The binder covers a patch of strands and the neighbouring N-terminal loop on replication factor A protein 3 from Lipomycetaceae, a surface that mixes charged and hydrophobic side chains. All structures and binding changes described here are computational predictions, not experimental observations.

Target: MNADGICPRVNAQYLKPYTESVVRLIGRVTQVNGDTAILDAAGSVTVHSTRDLVFTEGQIFEITGRVNADLSVKALDGINHGSDGNMDNVNKMVELVQRHKAFYYNI

Starting nanobody: QVQLAESGGGLVQPGGSLRLSCSASGGSSRLLEMGWYRQAPGKQRELVASIEAGGNPPTNYADSVKGRFTISRDNVEKRVYLEMNNLKPEDTAVYYCNAVGRFFDYWGQGTQVTVSS

In silico complex, binder last:
Amino acid sequence: MNADGICPRVNAQYLKPYTESVVRLIGRVTQVNGDTAILDAAGSVTVHSTRDLVFTEGQIFEITGRVNADLSVKALDGINHGSDGNMDNVNKMVELVQRHKAFYYNI
Amino acid sequence: QVQLAESGGGLVQPGGSLRLSCSASGGSSRLLEMGWYRQAPGKQRELVASIEAGGNPPTNYADSVKGRFTISRDNVEKRVYLEMNNLKPEDTAVYYCNAVGRFFDYWGQGTQVTVSS
Repeated sequence: MNADGICPRVNAQYLKPYTESVVRLIGRVTQVNGDTAILDAAGSVTVHSTRDLVFTEGQIFEITGRVNADLSVKALDGINHGSDGNMDNVNKMVELVQRHKAFYYNI
Repeated sequence: QVQLAESGGGLVQPGGSLRLSCSASGGSSRLLEMGWYRQAPGKQRELVASIEAGGNPPTNYADSVKGRFTISRDNVEKRVYLEMNNLKPEDTAVYYCNAVGRFFDYWGQGTQVTVSS
């Protein structure tokens, strides 16, 4: 029950089951508003930045963060992957992992 | 691989106080956040309090414990504490320490807190 685990990969369509949990989210920044960004990850996800994380429109970010009750994500860490990426492939990978989460996350 | 060790749970009367402690050992990865969750019988696990790394770190509390519980963190020794005051029967639960790495979410084995007349 209380086993350590890999933080699950999610996108906008798979946030609700993980409220109050830590997840990994990859998305392309579509809008930056101060400490908040909107990422496109098979839908829009509002992400609240940390002090060390600066979002840039058009860039793909990989976020480790906690899912809030309103389905926004509080970023705890982030990696900027640049602008060259295929979000369609990322979203297909998330779909595969989420449909088979018992295998990938040993649950 | 990080291991979490909890202590400080027990039986206490309503209005009493307890201090939970959790230490993290092992592993080389930076811990982004540490915190406490609780699970009462028949309920889902819920956040109690969390604290991020760094100086003057951000904290988060469940509404039900604000003003009564205080979380603190010793970054040097990788410890987190939960000071629980004015305890109520509804605080009865197993309390779990949690630590977040970049790729892994770590959990303690839990410590029972029972608040009973």

Numbering runs sequentially along each chain rather than following an antibody scheme. Each mutant is compared with the parent sequence, the best design up to that point.

The first mutant is Glu33→Gln/Asn98→Asp/Phe104→Leu. In CDR1, Glu33 forms a salt bridge with target Arg66 and rests on Leu76; in CDR3, Asn98 grazes Arg66 and Phe104 lies against Gly5 and Ile6. Predicted affinity is lower, and the complex cannot be modelled reliably. Losing the salt bridge may matter, but the mutations cannot be separated.

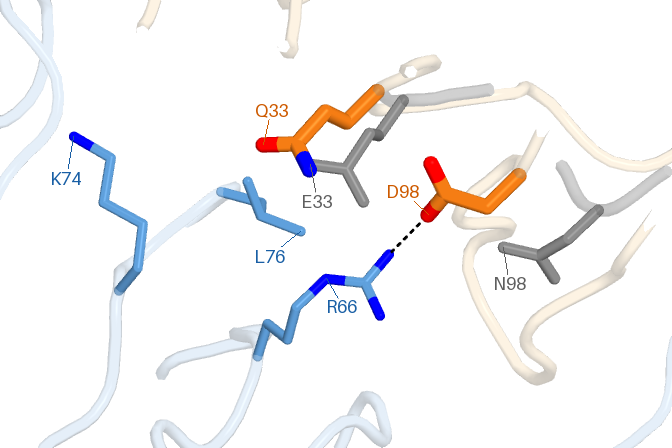
Glu33→Gln/Asn98→Asp near target Arg66, Lys74 and Leu76, with old side chains gray, new ones orange and target residues blue. Only one of the repeated predictions is pictured each time, with dashes for its possible hydrogen bonds; the description keeps to bonds found in a majority of the models.

Phe103→Arg changes a CDR3 residue that lies on target Arg24 and shares a backbone hydrogen bond with Cys7. It is predicted to be deleterious, leaving the binding mode uncertain. In this version of the loop, a positive charge may be a poor substitute for a ring beside Arg24.

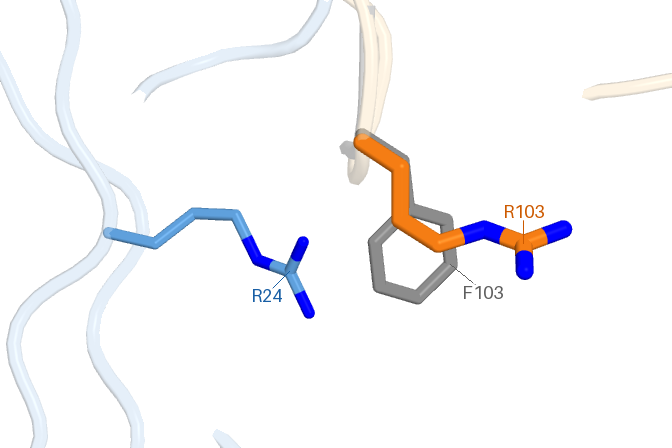
Phe103→Arg beside target Arg24.

Arg102→Asn replaces a CDR3 residue that pairs with target Asp77, contacts Ile79 and hydrogen-bonds to Thr64 through backbone. Predicted affinity falls, and no dependable placement emerges. Asparagine probably lacks the charge and reach needed for Asp77.

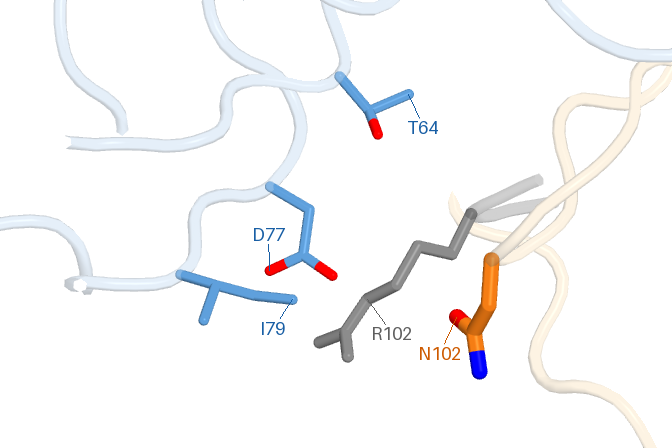
Arg102→Asn, overlaid on the parent pose, with target Thr64, Asp77 and Ile79.

Leu32→Gln/Phe103→Trp/Tyr106→Ile alters CDR1's contact with target Thr64, Leu76 and Asp77, and CDR3's contacts with Cys7, Arg24 and Asp4. The combination is predicted to be deleterious. With the geometry unresolved, no single mutation can be blamed.

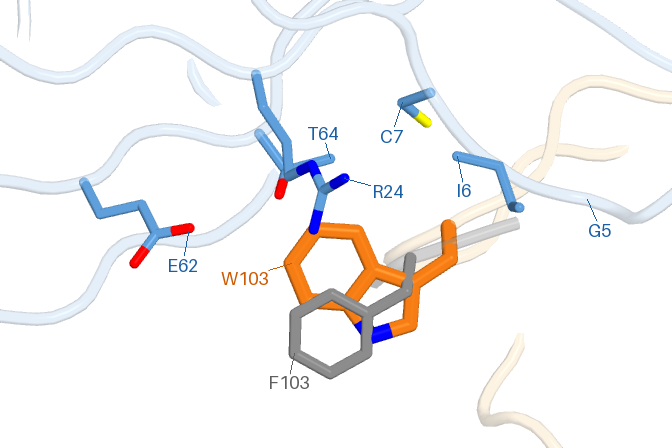
Phe103→Trp among target Gly5, Ile6, Cys7, Arg24, Glu62 and Thr64.

Asn98→Gln lengthens the amide that just reaches target Arg66. Predicted affinity is lower, and the docking is unreliable. The light original contact explains little, though space here may be limited.

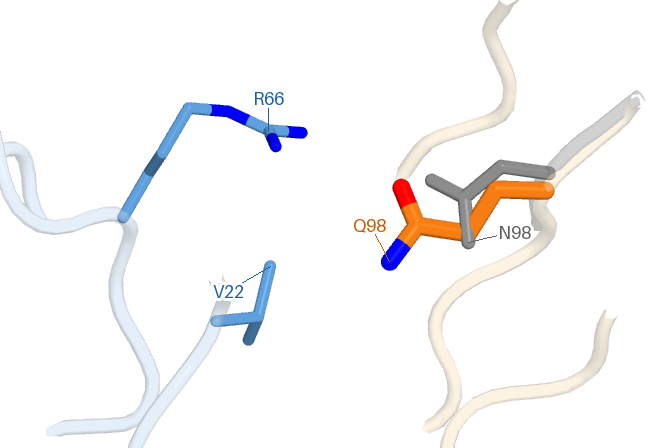
Asn98→Gln near target Val22 and Arg66.

Asp105→Glu lengthens a CDR3 acid whose contact is a backbone hydrogen bond with target Gly5. This is predicted to be beneficial and enters the parent sequence. Glu105 keeps that bond, rests on Val22 and forms a salt bridge with Arg66, so the extra methylene apparently supplies the reach. Binder Val100 and Trp107 gain contact with target Leu76 and Ala3, respectively, while binder Tyr96 stops packing against Asn2.

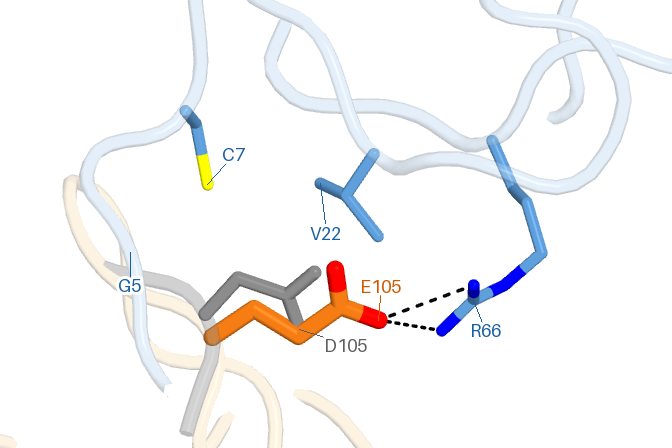
Asp105→Glu with target Gly5, Cys7, Val22 and Arg66.

Val100→Ala trims a CDR3 side chain lying against target Val22 and Leu76. Predicted affinity is much higher, and the mutation is carried forward. Ala100 retains only Val22, but binder Glu105 gains a hydrogen bond to that residue's backbone. The smaller side chain may let the loop settle closer.

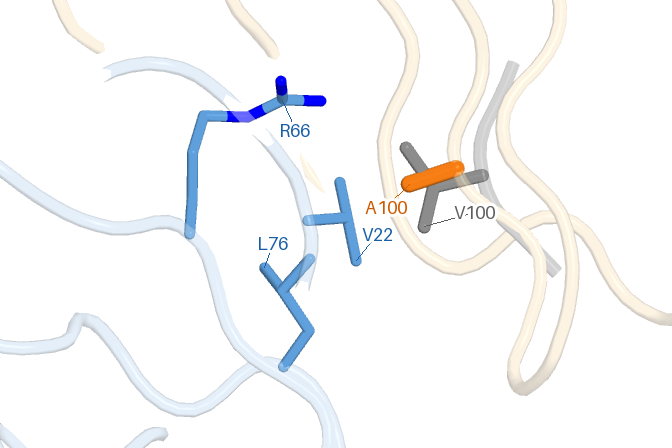
Val100→Ala with target Val22, Arg66 and Leu76.

Gly101→Thr/Phe103→Arg/Phe104→Gly remodels CDR3. Gly101 skims target Cys7, Val22 and Thr64, Phe103 engages Cys7 and Arg24, and Phe104 covers Asp4 through Ile6. Predicted affinity rises, and this becomes the parent sequence. Thr101 and Gly104 make only light contact, while Arg103 bonds backbone to backbone with Ile6. Binder Arg102 switches its backbone hydrogen bond from Thr64 to Arg24. Binder Pro58 and Tyr106 pick up Thr50 and Gly5, whereas Arg45 loses its bond to Asn2 and Ala100 its packing on Val22. Phe103→Arg was unfavorable alone, so its effect seems to depend on the surrounding loop.

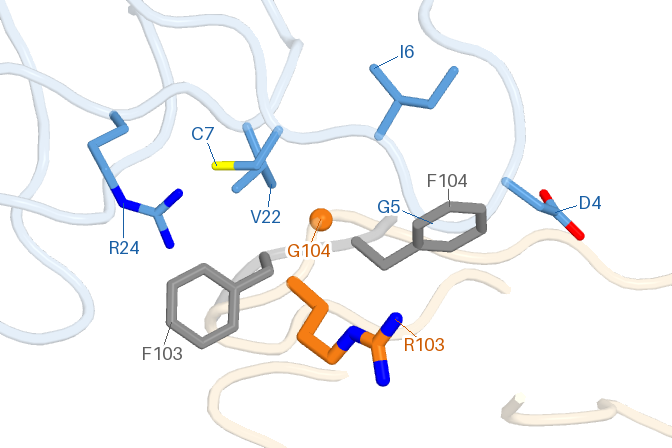
Phe103→Arg/Phe104→Gly beside target Asp4 through Cys7, Val22 and Arg24.

Glu52→Leu removes a CDR2 acid that pairs with target Lys74, hydrogen-bonds to Thr50 and touches Leu76. It is predicted to be neutral and is not kept. Leu52 lies against Thr50 and Lys74, while binder Pro58 leaves Thr50. Nonpolar packing may offset the lost polar bonds.

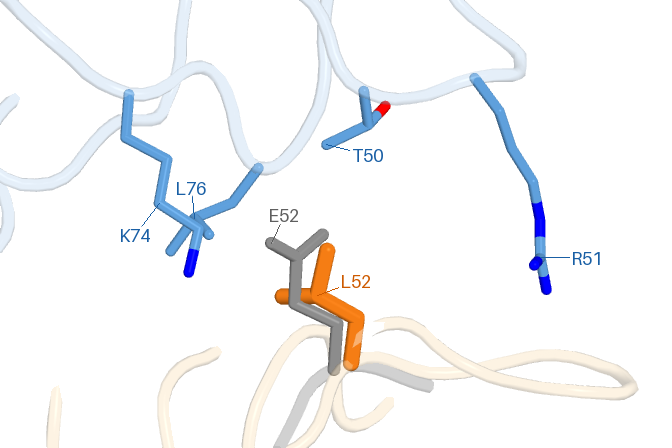
Glu52→Leu with target Thr50, Arg51, Lys74 and Leu76.

Ala53→Ile/Gly54→Ala/Pro58→Phe adds bulk to CDR2, where Ala53 and Gly54 brush target Arg51 and Pro58 rests on Thr50 and Arg51. Predicted affinity is about the same, so the parent stands. Ile53 finds no lasting partner, Ala54 still brushes Arg51, Phe58 keeps only Thr50, and binder Glu52 loses Leu76. This edge appears tolerant.

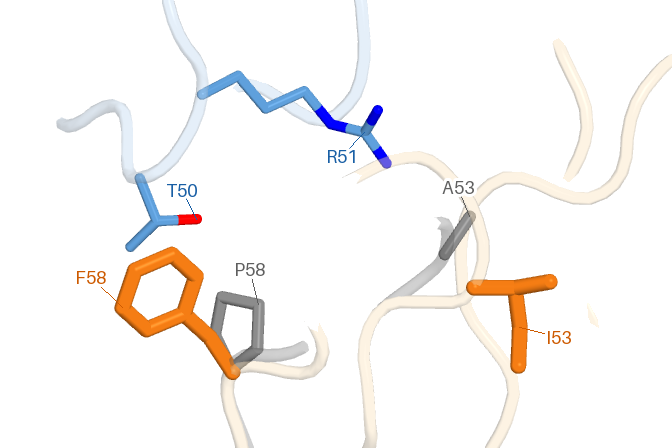
Ala53→Ile/Pro58→Phe near target Thr50 and Arg51.

Thr101→Ile changes a residue in light contact with target Val22 and Thr64. The model predicts lower affinity. Ile101 grazes only Thr64, and binder Pro58 slips off Thr50, small shifts that do not clearly explain the result.

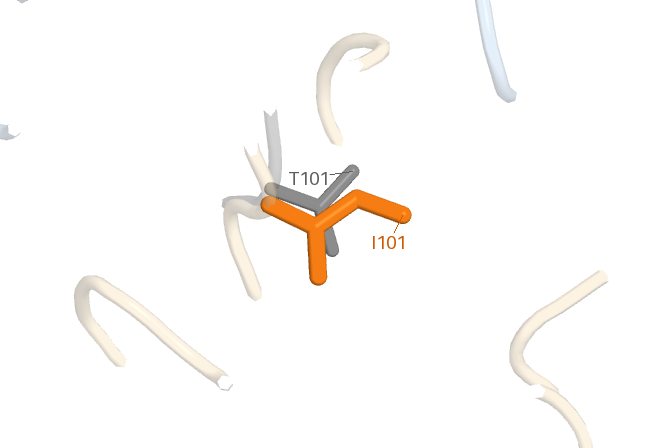
Thr101→Ile, with no target residue close enough to be drawn.

Ser50→Phe puts a ring at a CDR2 position that scarcely reaches target Lys74. It is predicted to be deleterious. Phe50 does pack against Arg66, and binder Tyr37 gains a hydrogen bond to the backbone of target Glu20. These gains leave the decline unexplained, although the ring may crowd the polar groups around Arg66.

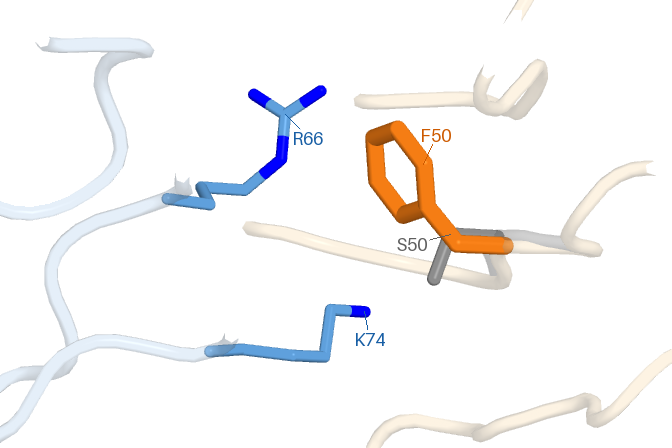
Ser50→Phe near target Arg66 and Lys74.

Gly104→Pro replaces a residue that skims target Ile6, Cys7 and Val22. Predicted affinity is far lower, with no trustworthy binding geometry. Proline's rigid backbone probably disturbs the hydrogen bonds that its neighbours make to the target's N-terminal loop.

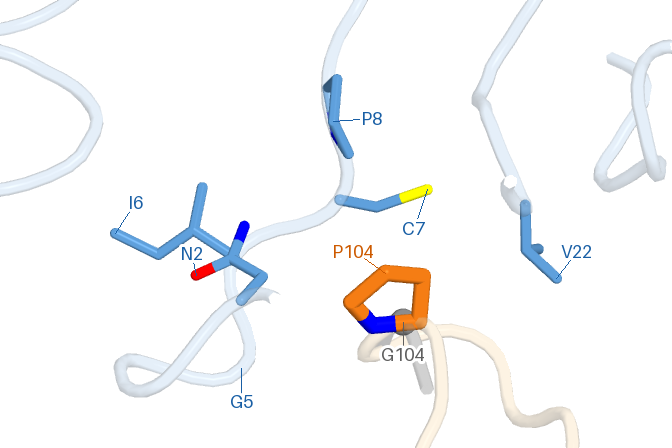
Gly104→Pro with target Asn2, Gly5 through Pro8 and Val22.

Arg30→Ser/Glu33→Gly/Arg102→Ser removes charges from CDR1 and CDR3. Arg30 pairs with target Asp77, Glu33 with Arg66 and Lys74, and Arg102 with Glu62 and Asp77, despite sitting near the like-charged Arg24. The mutant is predicted to be strongly deleterious. Ser30 and Gly33 make no stable contact, Ser102 keeps only the backbone bond to Arg24, and binder Pro58 loses Thr50. The salt bridges likely matter collectively, though their individual shares are unknown.

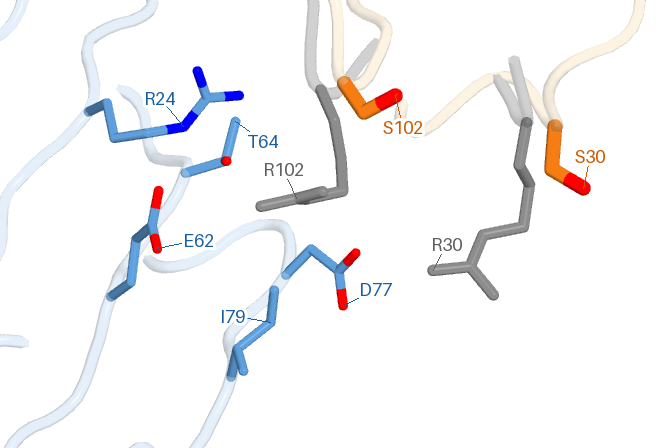
Arg30→Ser/Arg102→Ser with target Arg24, Glu62, Thr64, Asp77 and Ile79.

In Leu32→Glu/Asn56→Met/Arg102→Ile, the original Leu32 lies on target Leu76 and Asp77, Asn56 of CDR2 grazes Arg51, and Arg102 bridges Glu62 and Asp77. Predicted affinity drops sharply, and the model cannot place the binder with confidence. Adding an acid beside Asp77 while removing a positive partner is a plausible cause.

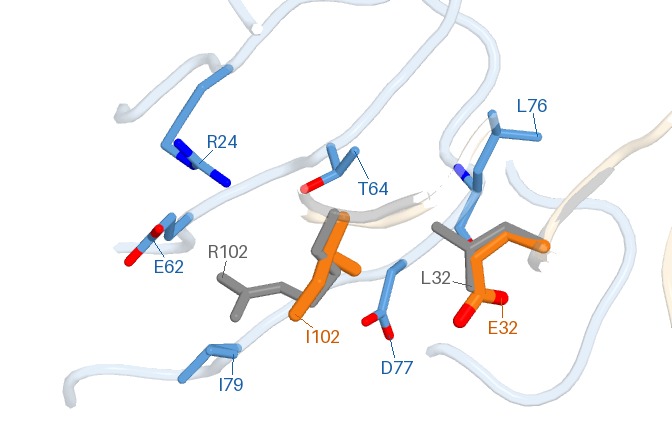
Leu32→Glu/Arg102→Ile, overlaid on the parent pose, with target Arg24, Glu62, Thr64, Leu76, Asp77 and Ile79.

Asn98→Ala removes an amide that now hydrogen-bonds to target Arg66. This is predicted to be deleterious. Ala98 has no steady partner, and binder Glu105 loses its bond to the Val22 backbone. Since glutamine was also unfavorable, both length and polarity seem to count.

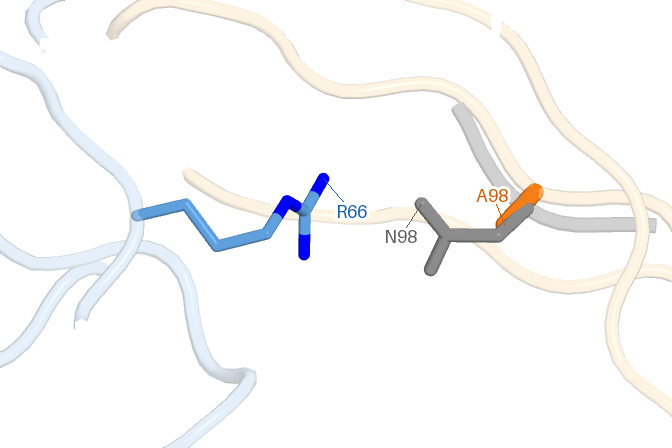
Asn98→Ala near target Arg66.

Arg103→Asn changes the residue whose backbone bonds to target Ile6. Predicted affinity is essentially unchanged, and arginine stays. Asn103 only brushes Gly5, Ile6 and Cys7, suggesting that neither the charge nor that bond is essential.

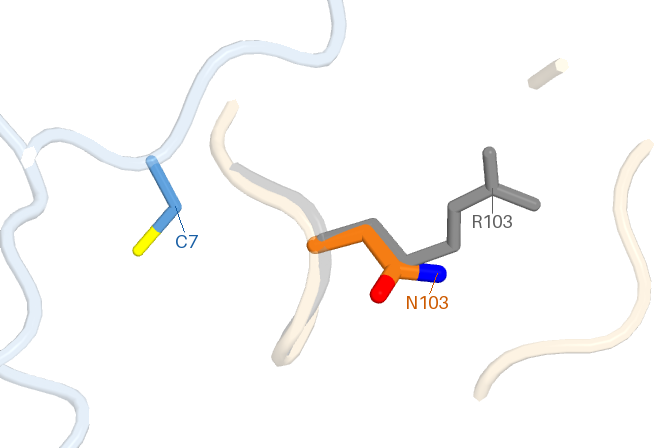
Arg103→Asn near target Cys7.

Tyr106→Trp enlarges the CDR3 ring lying over target Asp4 and Gly5. It is predicted to be neutral and is not adopted. Trp106 covers the same residues, so either aromatic appears to serve.

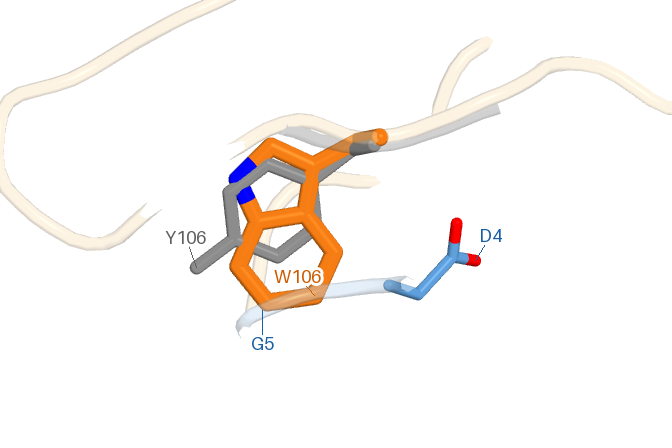
Tyr106→Trp over target Asp4 and Gly5.

The best design overall carries Val100→Ala/Gly101→Thr/Phe103→Arg/Phe104→Gly/Asp105→Glu. Its interface is confidently modelled, and its predicted affinity is far higher than that of the starting nanobody.

Final nanobody: QVQLAESGGGLVQPGGSLRLSCSASGGSSRLLEMGWYRQAPGKQRELVASIEAGGNPPTNYADSVKGRFTISRDNVEKRVYLEMNNLKPEDTAVYYCNAATRRGEYWGQGTQVTVSS

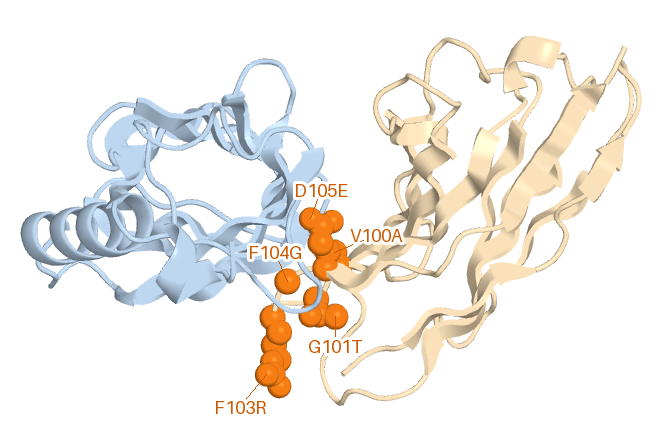
The final complex, with the target pale blue, the binder pale orange and side chains that differ from the start shown as orange spheres.

Against this target, the predictions favor matching charges across the strands. Target Arg66 is best met by binder Glu33, the short amide of Asn98 and an acid at 105 with glutamate's reach. Target Glu62 and Asp77 suit a long positive side chain at binder position 102, with Arg30 also pairing with Asp77. Binder Leu32 provides nonpolar cover for target Leu76, although it was never changed alone.

Near target Val22 and the N-terminal loop, the predictions favor a small residue at binder position 100, room for backbone hydrogen bonds from 105 and 107, and retention of an aromatic at 106. Binder positions 52 to 54, 58 and, in the remodelled loop, 103 tolerate the changes tried. The changes to avoid are proline at 104, isoleucine at 101, phenylalanine at 50, lengthening or trimming Asn98, and stripping away the charges that meet target Arg66 and Asp77.